The target, an ASCH domain-containing protein from Bacillota (possibly one domain of it): MRALSLRPDYAWEVLTGEKVFEYRTWPTKHRGDLLICATAKKIEGFISRHAIVVVEVTDCQKLSDGTYAWKLDNIRCIKPFPVKGQQRLFNVDDSLIEYPCEQDIIVIDGEEYVTDQFFDQYYEALVD

The starting binder, a nanobody of 116 residues: QVQLVESGGGLVRTGGSLRLSCAASGSTSTILFWKWYRQAPGLQREWIATISRRGRVRYASSVEGRFTGSRENEETVYLYLNNLEPEDTAVYYCEVVTRKQFTSYWGQGTQVTVSS

Backbone model:
């Protein structure tokens, strides 16, 4: 899977749906799945050095200041795993990417939610 | 969906204290944890505390020992601000992170102003 490294706080904002655009000084032709990884920079309250979430790149727009906005959609949480980040786009073996399984999910009013145990085991335990 | 309202901000002198509150409504049973942030003008938003469902609190090193977070109930958390300094002047935000793919919700913020 194509992957991109972000600051730990920005990677978290992608996971939560707050960050819907990634801004870069360079464009991409990549469309489809993108693995968002947190860099090695230690930021209190966030996860570093791990792959955090899978998104879909649906567009890349050139802005008036010459920078590029990459539109991020279709957020899917994963089981975070250690990643040695690289600059720009890089590849991560798809076999490392694990999604929540049936036991990690509960359904409330026809909608899917992660369990408290899934969050505690895979996310809270990794927070700096 | 969850709605959040922060309150308790205001003007206070150096060395003073405030209690901020964050009241959640709507689908509050889906809440995993609360986060407190602050943002001073021209600065990036800063994480300051996380309050878990079980009431455990983690703090940024910049506020540890001066600020105290607590959980009142499933819908309300507090942040006690003590020994306030002018550098603590900011808009204080509450974020709730939910079980629904970690989707988050934000309040509008409450202004804290610390005068010298």
């Amino acid at each position: 899977m194509r992957a991109l490294s972000l600051r730990p706080d920005y990677a978290w904002e992608v996971l939560t749906g707050e960050k819907v655009f990634e801004y870069r000084t360079w464009p991409t032709k990549h469309r489809g799945d993108l693995l968002i990884c947190a860099t090695a920079k230690k930021i209190e309250g966030f996860i570093s050095r791990h792959a955090i979430v899978v998104v879909e790149v649906t567009d890349c727009q050139k802005l008036s200041d010459g920078t590029y906005a990459w539109k991020l959609d279709n957020i899917r949480c994963i089981k975070p795993f250690p990643v040695k980040g690289q600059q720009r786009l890089f590849n991560v073996d798809d076999s490392l990417i694990e999604y929540p399984c049936e036991q990690d999910i509960i359904v409330i009013d026809g909608e899917e939610y992660v369990t408290d145990q899934f969050f505690d085991q895979y996310y809270e335990a990794l927070v700096d | 969906q969850v709605q959040l309202v922060e309150s308790g901000g205001g003007l206070v002198r150096t060395g003073g204290s405030l209690r901020l509150s964050c009241a959640a409504s709507g689908s509050t049973s889906t809440i995993l944890f609360w986060k407190w942030y602050r943002q001073a003008p021209g600065l990036q938003r800063e994480w300051i505390a996380t309050i878990s469902r079980r009431g455990r609190v983690r703090y940024a090193s910049s506020v540890e020992g001066r600020f105290t977070g607590s959980r009142e109930n499933e819908e309300t958390v507090y942040l006690y601000l003590n020994n306030l300094e002018p550098e603590d002047t900011a808009v204080y935000y509450c974020e709730v992170v939910t079980r629904k793919q970690f989707t988050s919700y934000w309040g509008q913020g409450t202004q804290v102003t610390v005068s010298s």

The site on the target combined a hydrophobic patch, including W12, L15, C77, V114, F119 and Y123, with many acidic side chains. The binder's CDR1 and CDR3 covered the patch, and CDR3 also made backbone hydrogen bonds to target T16 and V114. Binder R45, R54, R99 and K100 formed salt bridges with the acidic residues, while framework W47 and S61 met the target loop from E44 to F46. Residues are numbered sequentially along each chain, not by an antibody scheme.

All structures and changes in binding described here were computed, and none was confirmed by measurement. Each trial made substitutions in the parent sequence, meaning the best design up to that point.

Trial 1 made R54D/R99L, and this variant was a weaker predicted binder than the parent sequence. Binder R54, in CDR2, had formed a salt bridge with target D120. R99, in CDR3, had paired with target D116, rested against Y113 and shared a backbone hydrogen bond with V114. The variant could not be placed reliably on the target, so its contacts were unknown. Both substitutions removed positive charge beside an acidic surface, but their effects could not be separated. The parent sequence was kept.

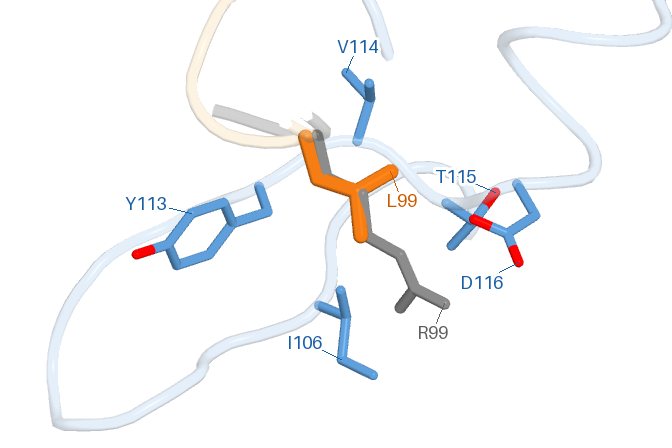
R99L near target Y113, V114 and D116, with the old side chain in gray, the new one in orange and the target's residues in blue. Throughout, dashed lines are the polar contacts of just the one model drawn; a bond that most other predictions lack is treated as absent in the text.

Trial 2 tested F102L, and the prediction was a large impairment. Binder F102, in CDR3, had nestled among target L15, C77, V114, F119 and Y123. Leucine is also hydrophobic, but it is smaller and lacks a flat ring, so it probably filled this pocket less well. No dependable model of the complex emerged, and the substitution was dropped.

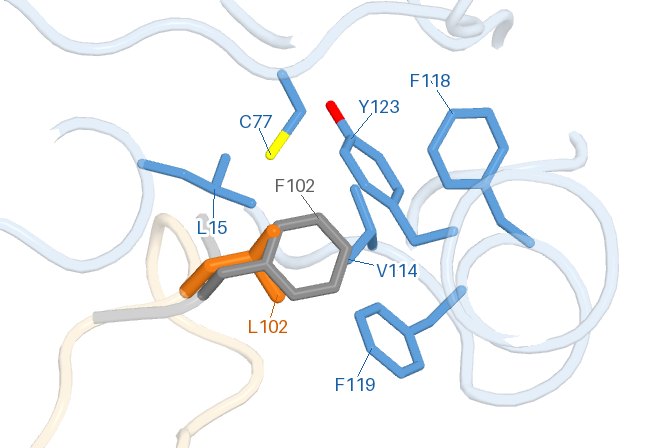
F102L among target L15, C77, V114, F119 and Y123.

When trial 3 made R58Y, predicted binding went down sharply. Binder R58, in CDR2, had lain against target V127 and donated a hydrogen bond to its backbone, near the acidic end of the chain. Tyrosine has neither the charge nor the flexible reach of arginine, which may explain the loss, although the variant's position on the target was too uncertain to check this. R58 stayed.

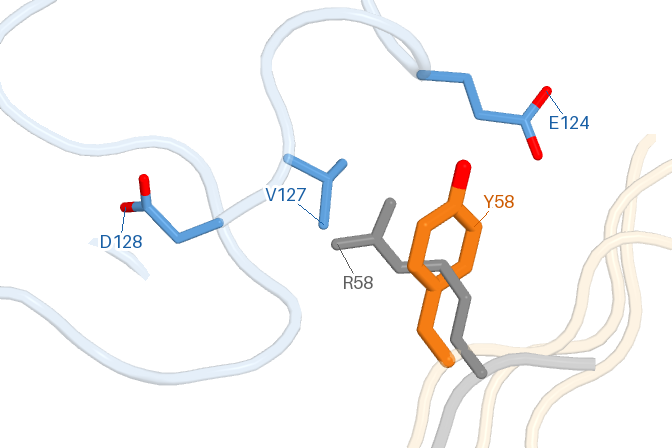
R58Y near target E124, V127 and D128.

The variant in trial 4, F102Y, was expected to be a much weaker binder than the parent sequence. It retained the ring and added only a hydroxyl, yet no convincing binding arrangement was found. A plausible reading is that the hydrophobic pocket offered too little room for that group, or no partner to repay the cost of stripping away its water. The variant was set aside.

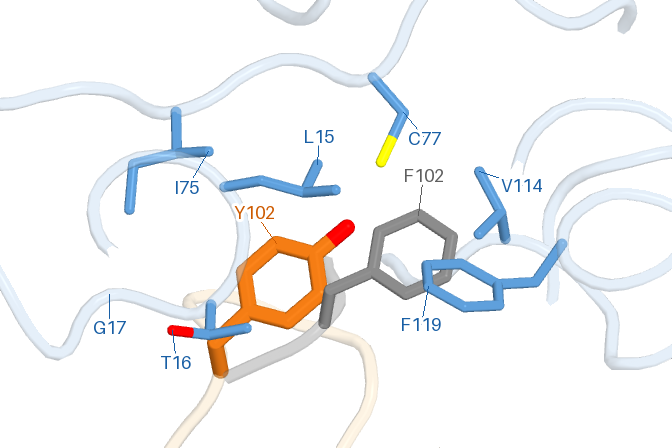
F102Y beside target L15, T16, I75, C77, V114 and F119.

For F102I, in trial 5, the computed outcome was a severe impairment. Isoleucine branches close to the backbone and cannot reach as far as phenylalanine. With no trustworthy structure to inspect, poor fit was only an inference, but it agreed with the leucine result: hydrophobicity alone seemed insufficient here. The parent sequence was unchanged.

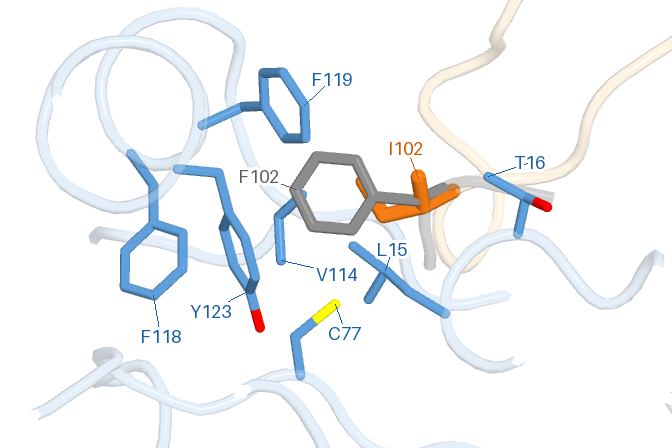
F102I among target L15, C77, V114, F118, F119 and Y123.

With S52R/K100N in trial 6, predicted binding fell. Binder S52, in CDR2, had made no lasting contact, whereas the arginine reached target E124, though without a salt bridge. In CDR3, asparagine preserved the contact of K100 with target Y113 but gave up its salt bridge with E111. Elsewhere, binder K35 settled against target W12, while the salt bridge from binder R54 to D120 and the backbone bond from binder R99 to V114 disappeared. The new packing apparently did not make up for the lost polar interactions, and neither substitution was kept.

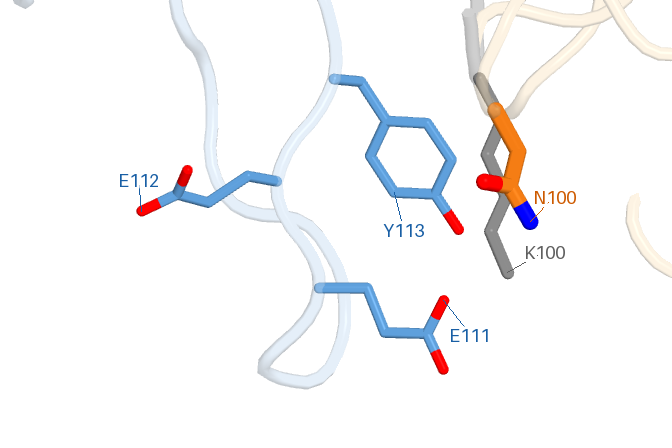
K100N near target E111, E112 and Y113.

Trial 7 made K35T/K100L, giving a weaker modelled binder than the parent sequence. Binder K35, in CDR1, had only grazed target W12, G45 and F46, and the shorter threonine had no consistent contact. L100 lay against both target E111 and Y113, but could not pair with the glutamate's charge. Losing that salt bridge was a possible cause, though K35T could also have contributed. Both lysines were retained.

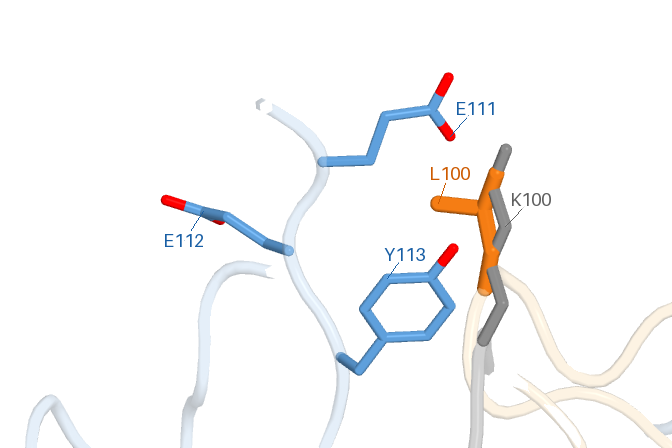
K100L near target E111, E112 and Y113.

Trial 8 combined T30D/R58L, for a large predicted impairment. Binder T30, in CDR1, had rested on target Y113, and aspartate brought negative charge toward an already acidic region. Leucine at position 58 could not supply the side-chain hydrogen bond to the target V127 backbone. The binding geometry was unresolved and neither substitution was tested alone, but the result was consistent with the earlier cost of replacing R58. The pair was discarded.

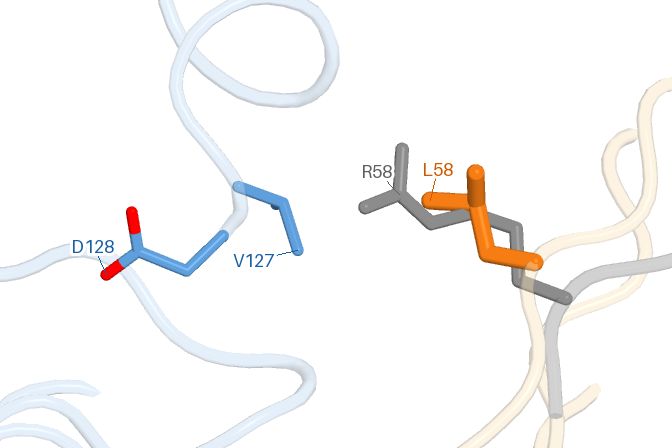
R58L beside target V127 and D128.

When trial 9 introduced F102H/S104L, computed binding dropped steeply. Histidine offered a smaller, more polar ring to the hydrophobic pocket. Binder S104, also in CDR3, had sat against target T16 with a hydrogen bond between their backbones, a close approach that a bulky leucine might disturb. Either could have mattered, and no reliable complex was available to distinguish them. The parent sequence stood.

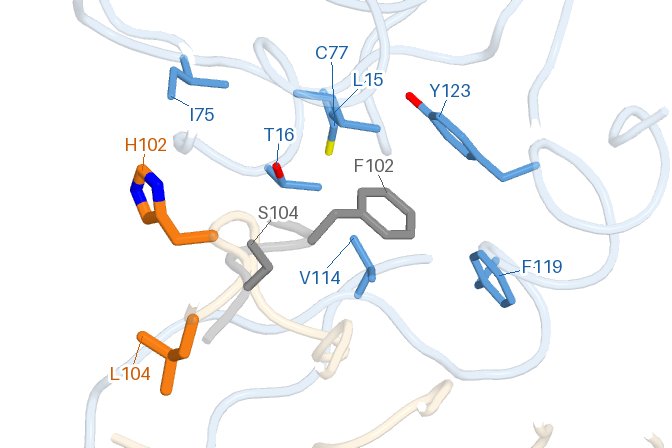
F102H/S104L laid onto the parent's pose, near target L15, T16, C77, V114, F119 and Y123.

In trial 10, the R53S/R54D variant was a stronger predicted binder than the parent sequence. At binder position 53, in CDR2, serine only brushed target D116, as arginine had. D54 gave up the salt bridge with target D120 and found no regular partner. The contacts therefore did not explain the gain, and neither substitution could take the credit alone. The pair became part of the new parent sequence.

R54D had also appeared in trial 1, with the opposite overall result. That made R99L the likelier source of the earlier loss, though it was never isolated. It also showed that a salt bridge seen in a model can be dispensable.

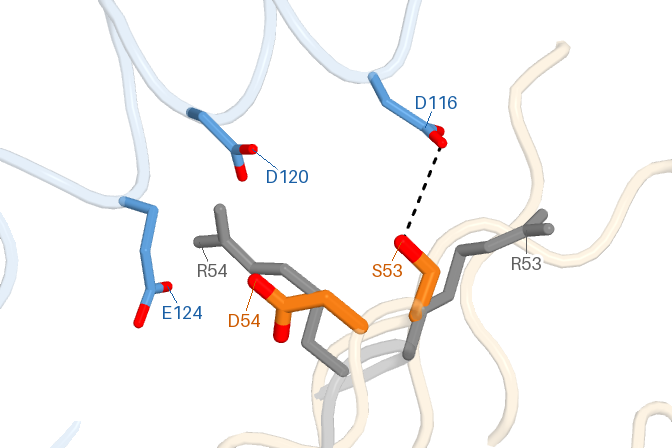
R53S/R54D near target D116, D120 and E124.

Trial 11 applied T30S/F102S to the new parent sequence, and the forecast was a major impairment. T30S removed a methyl group beside target Y113, while F102S removed the entire ring from the hydrophobic pocket. The variant had no well-defined placement on the target. The other results at position 102 made F102S the natural suspect, without clearing T30S. Neither was carried forward.

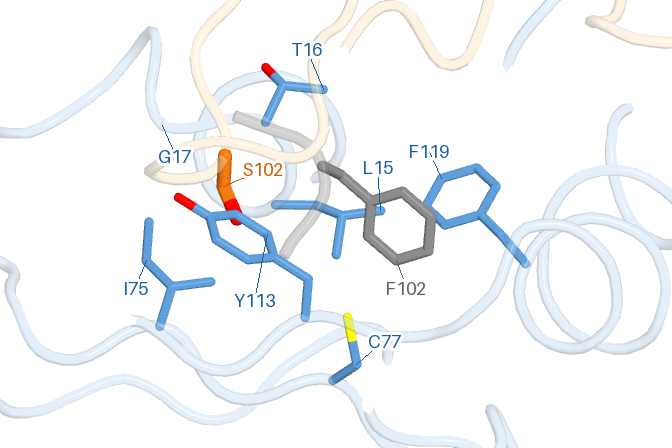
F102S near target L15, T16, I75, C77 and F119.

With K100S alone, in trial 12, predicted binding went down. Serine still touched target Y113, but the salt bridge with E111 was gone. So were the contact of binder T30 with Y113 and the backbone bond between binder R99 and target V114. This single substitution suggested that the lysine helped hold its stretch of CDR3 against the target strands. The replacements in trials 6 and 7 had likewise lacked its positive charge. K100 remained.

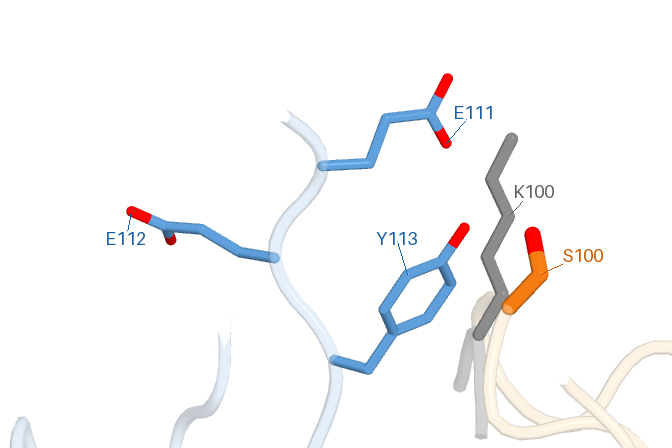
K100S near target E111, E112 and Y113.

Trial 13 made S53P, and the variant was modelled as a stronger binder than the parent sequence. Where serine had scarcely met target D116, proline packed against both D116 and F119. Binder F102 also gained a contact with target F118. Proline's compact nonpolar ring probably suited the edge of the hydrophobic patch, and its restricted backbone may have steadied CDR2. S53P joined the parent sequence.

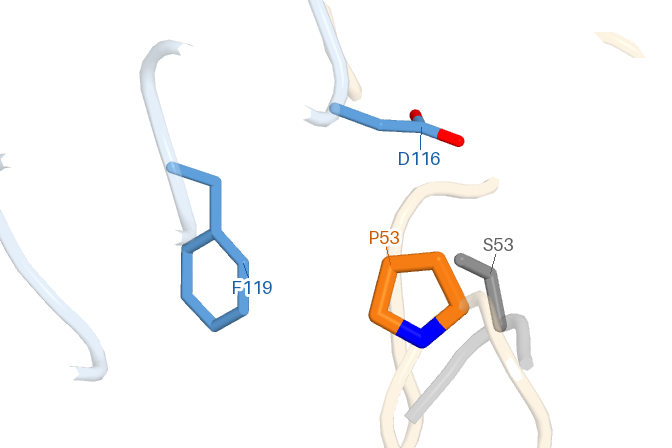
S53P beside target D116 and F119.

For F33Y/K35H in trial 14, the prediction was a large impairment. Binder F33, in CDR1, had contacted target W12 and F119. Tyrosine kept F119, reached E124 and formed a hydrogen bond with D120, but lost W12. Binder K35 also packed against W12 in this parent sequence, whereas histidine made only marginal contact. In addition, binder P53 lost its contact with F119. The new hydrogen bond seemed poor compensation for this lost packing, though the share of each substitution was unknown. Both were rejected.

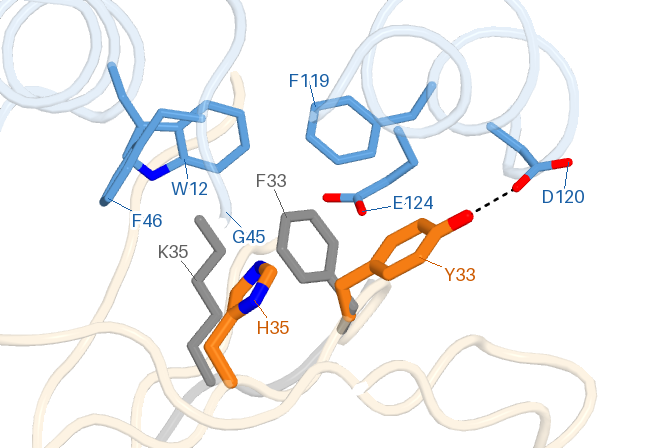
F33Y/K35H near target W12, F46, F119, D120 and E124.

When trial 15 made F102Y in the parent sequence carrying P53 and D54, expected binding fell sharply. As in trial 4, the variant could not be positioned with confidence. The changes in CDR2 had apparently not made the pocket, which now included target F118, any more tolerant of a hydroxyl. F102 was retained.

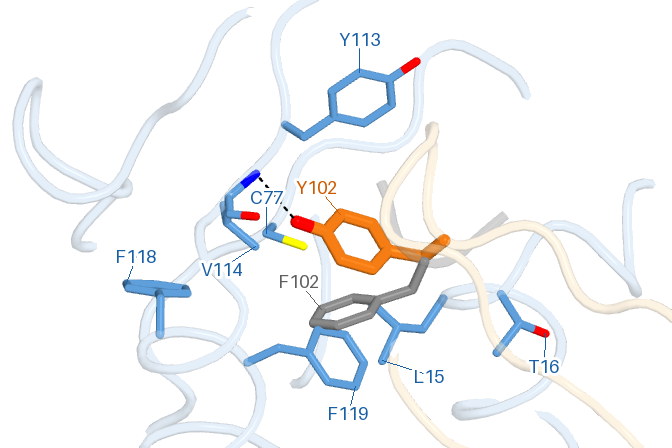
F102Y among target L15, C77, V114, F118 and F119.

The best design overall came from trial 13 and differed from the start by R53P/R54D: QVQLVESGGGLVRTGGSLRLSCAASGSTSTILFWKWYRQAPGLQREWIATISPDGRVRYASSVEGRFTGSRENEETVYLYLNNLEPEDTAVYYCEVVTRKQFTSYWGQGTQVTVSS

It was predicted to bind far better than the starting nanobody, with moderate confidence in the modelled interface. Besides the new packing, binder R58 now formed a salt bridge with target E124 in place of its hydrogen bond to V127, and binder Q44 hydrogen-bonded to target R7 instead of Y10.

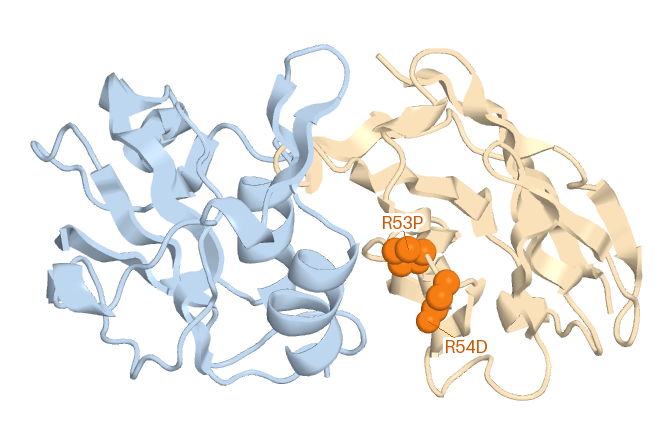
The whole final complex, with the target in pale blue, the binder in pale orange and the side chains of R53P/R54D as orange spheres.

For this target, the predictions favored phenylalanine at binder position 102 most clearly, filling the pocket of target L15, C77, V114, F118, F119 and Y123. Aliphatic replacements and tyrosine fared badly, as did variants with histidine or serine there. Around that anchor, they favored a compact proline at 53 against target D116 and F119 and, on evidence from paired substitutions, keeping F33 and K35 against target W12.

Positive charge was favored at particular positions: K100 facing target E111, R58 near E124 and V127, and less certainly R99 facing D116. It was not needed everywhere, since the best design had shed arginines at both 53 and 54. The backbone bonds from CDR3 to target T16 and V114 were present in both the starting and best designs, as were the untested framework contacts of R45, W47 and S61. The predictions argued against altering F102, neutralizing K100 or R58, and trading hydrophobic packing for an extra hydrogen bond.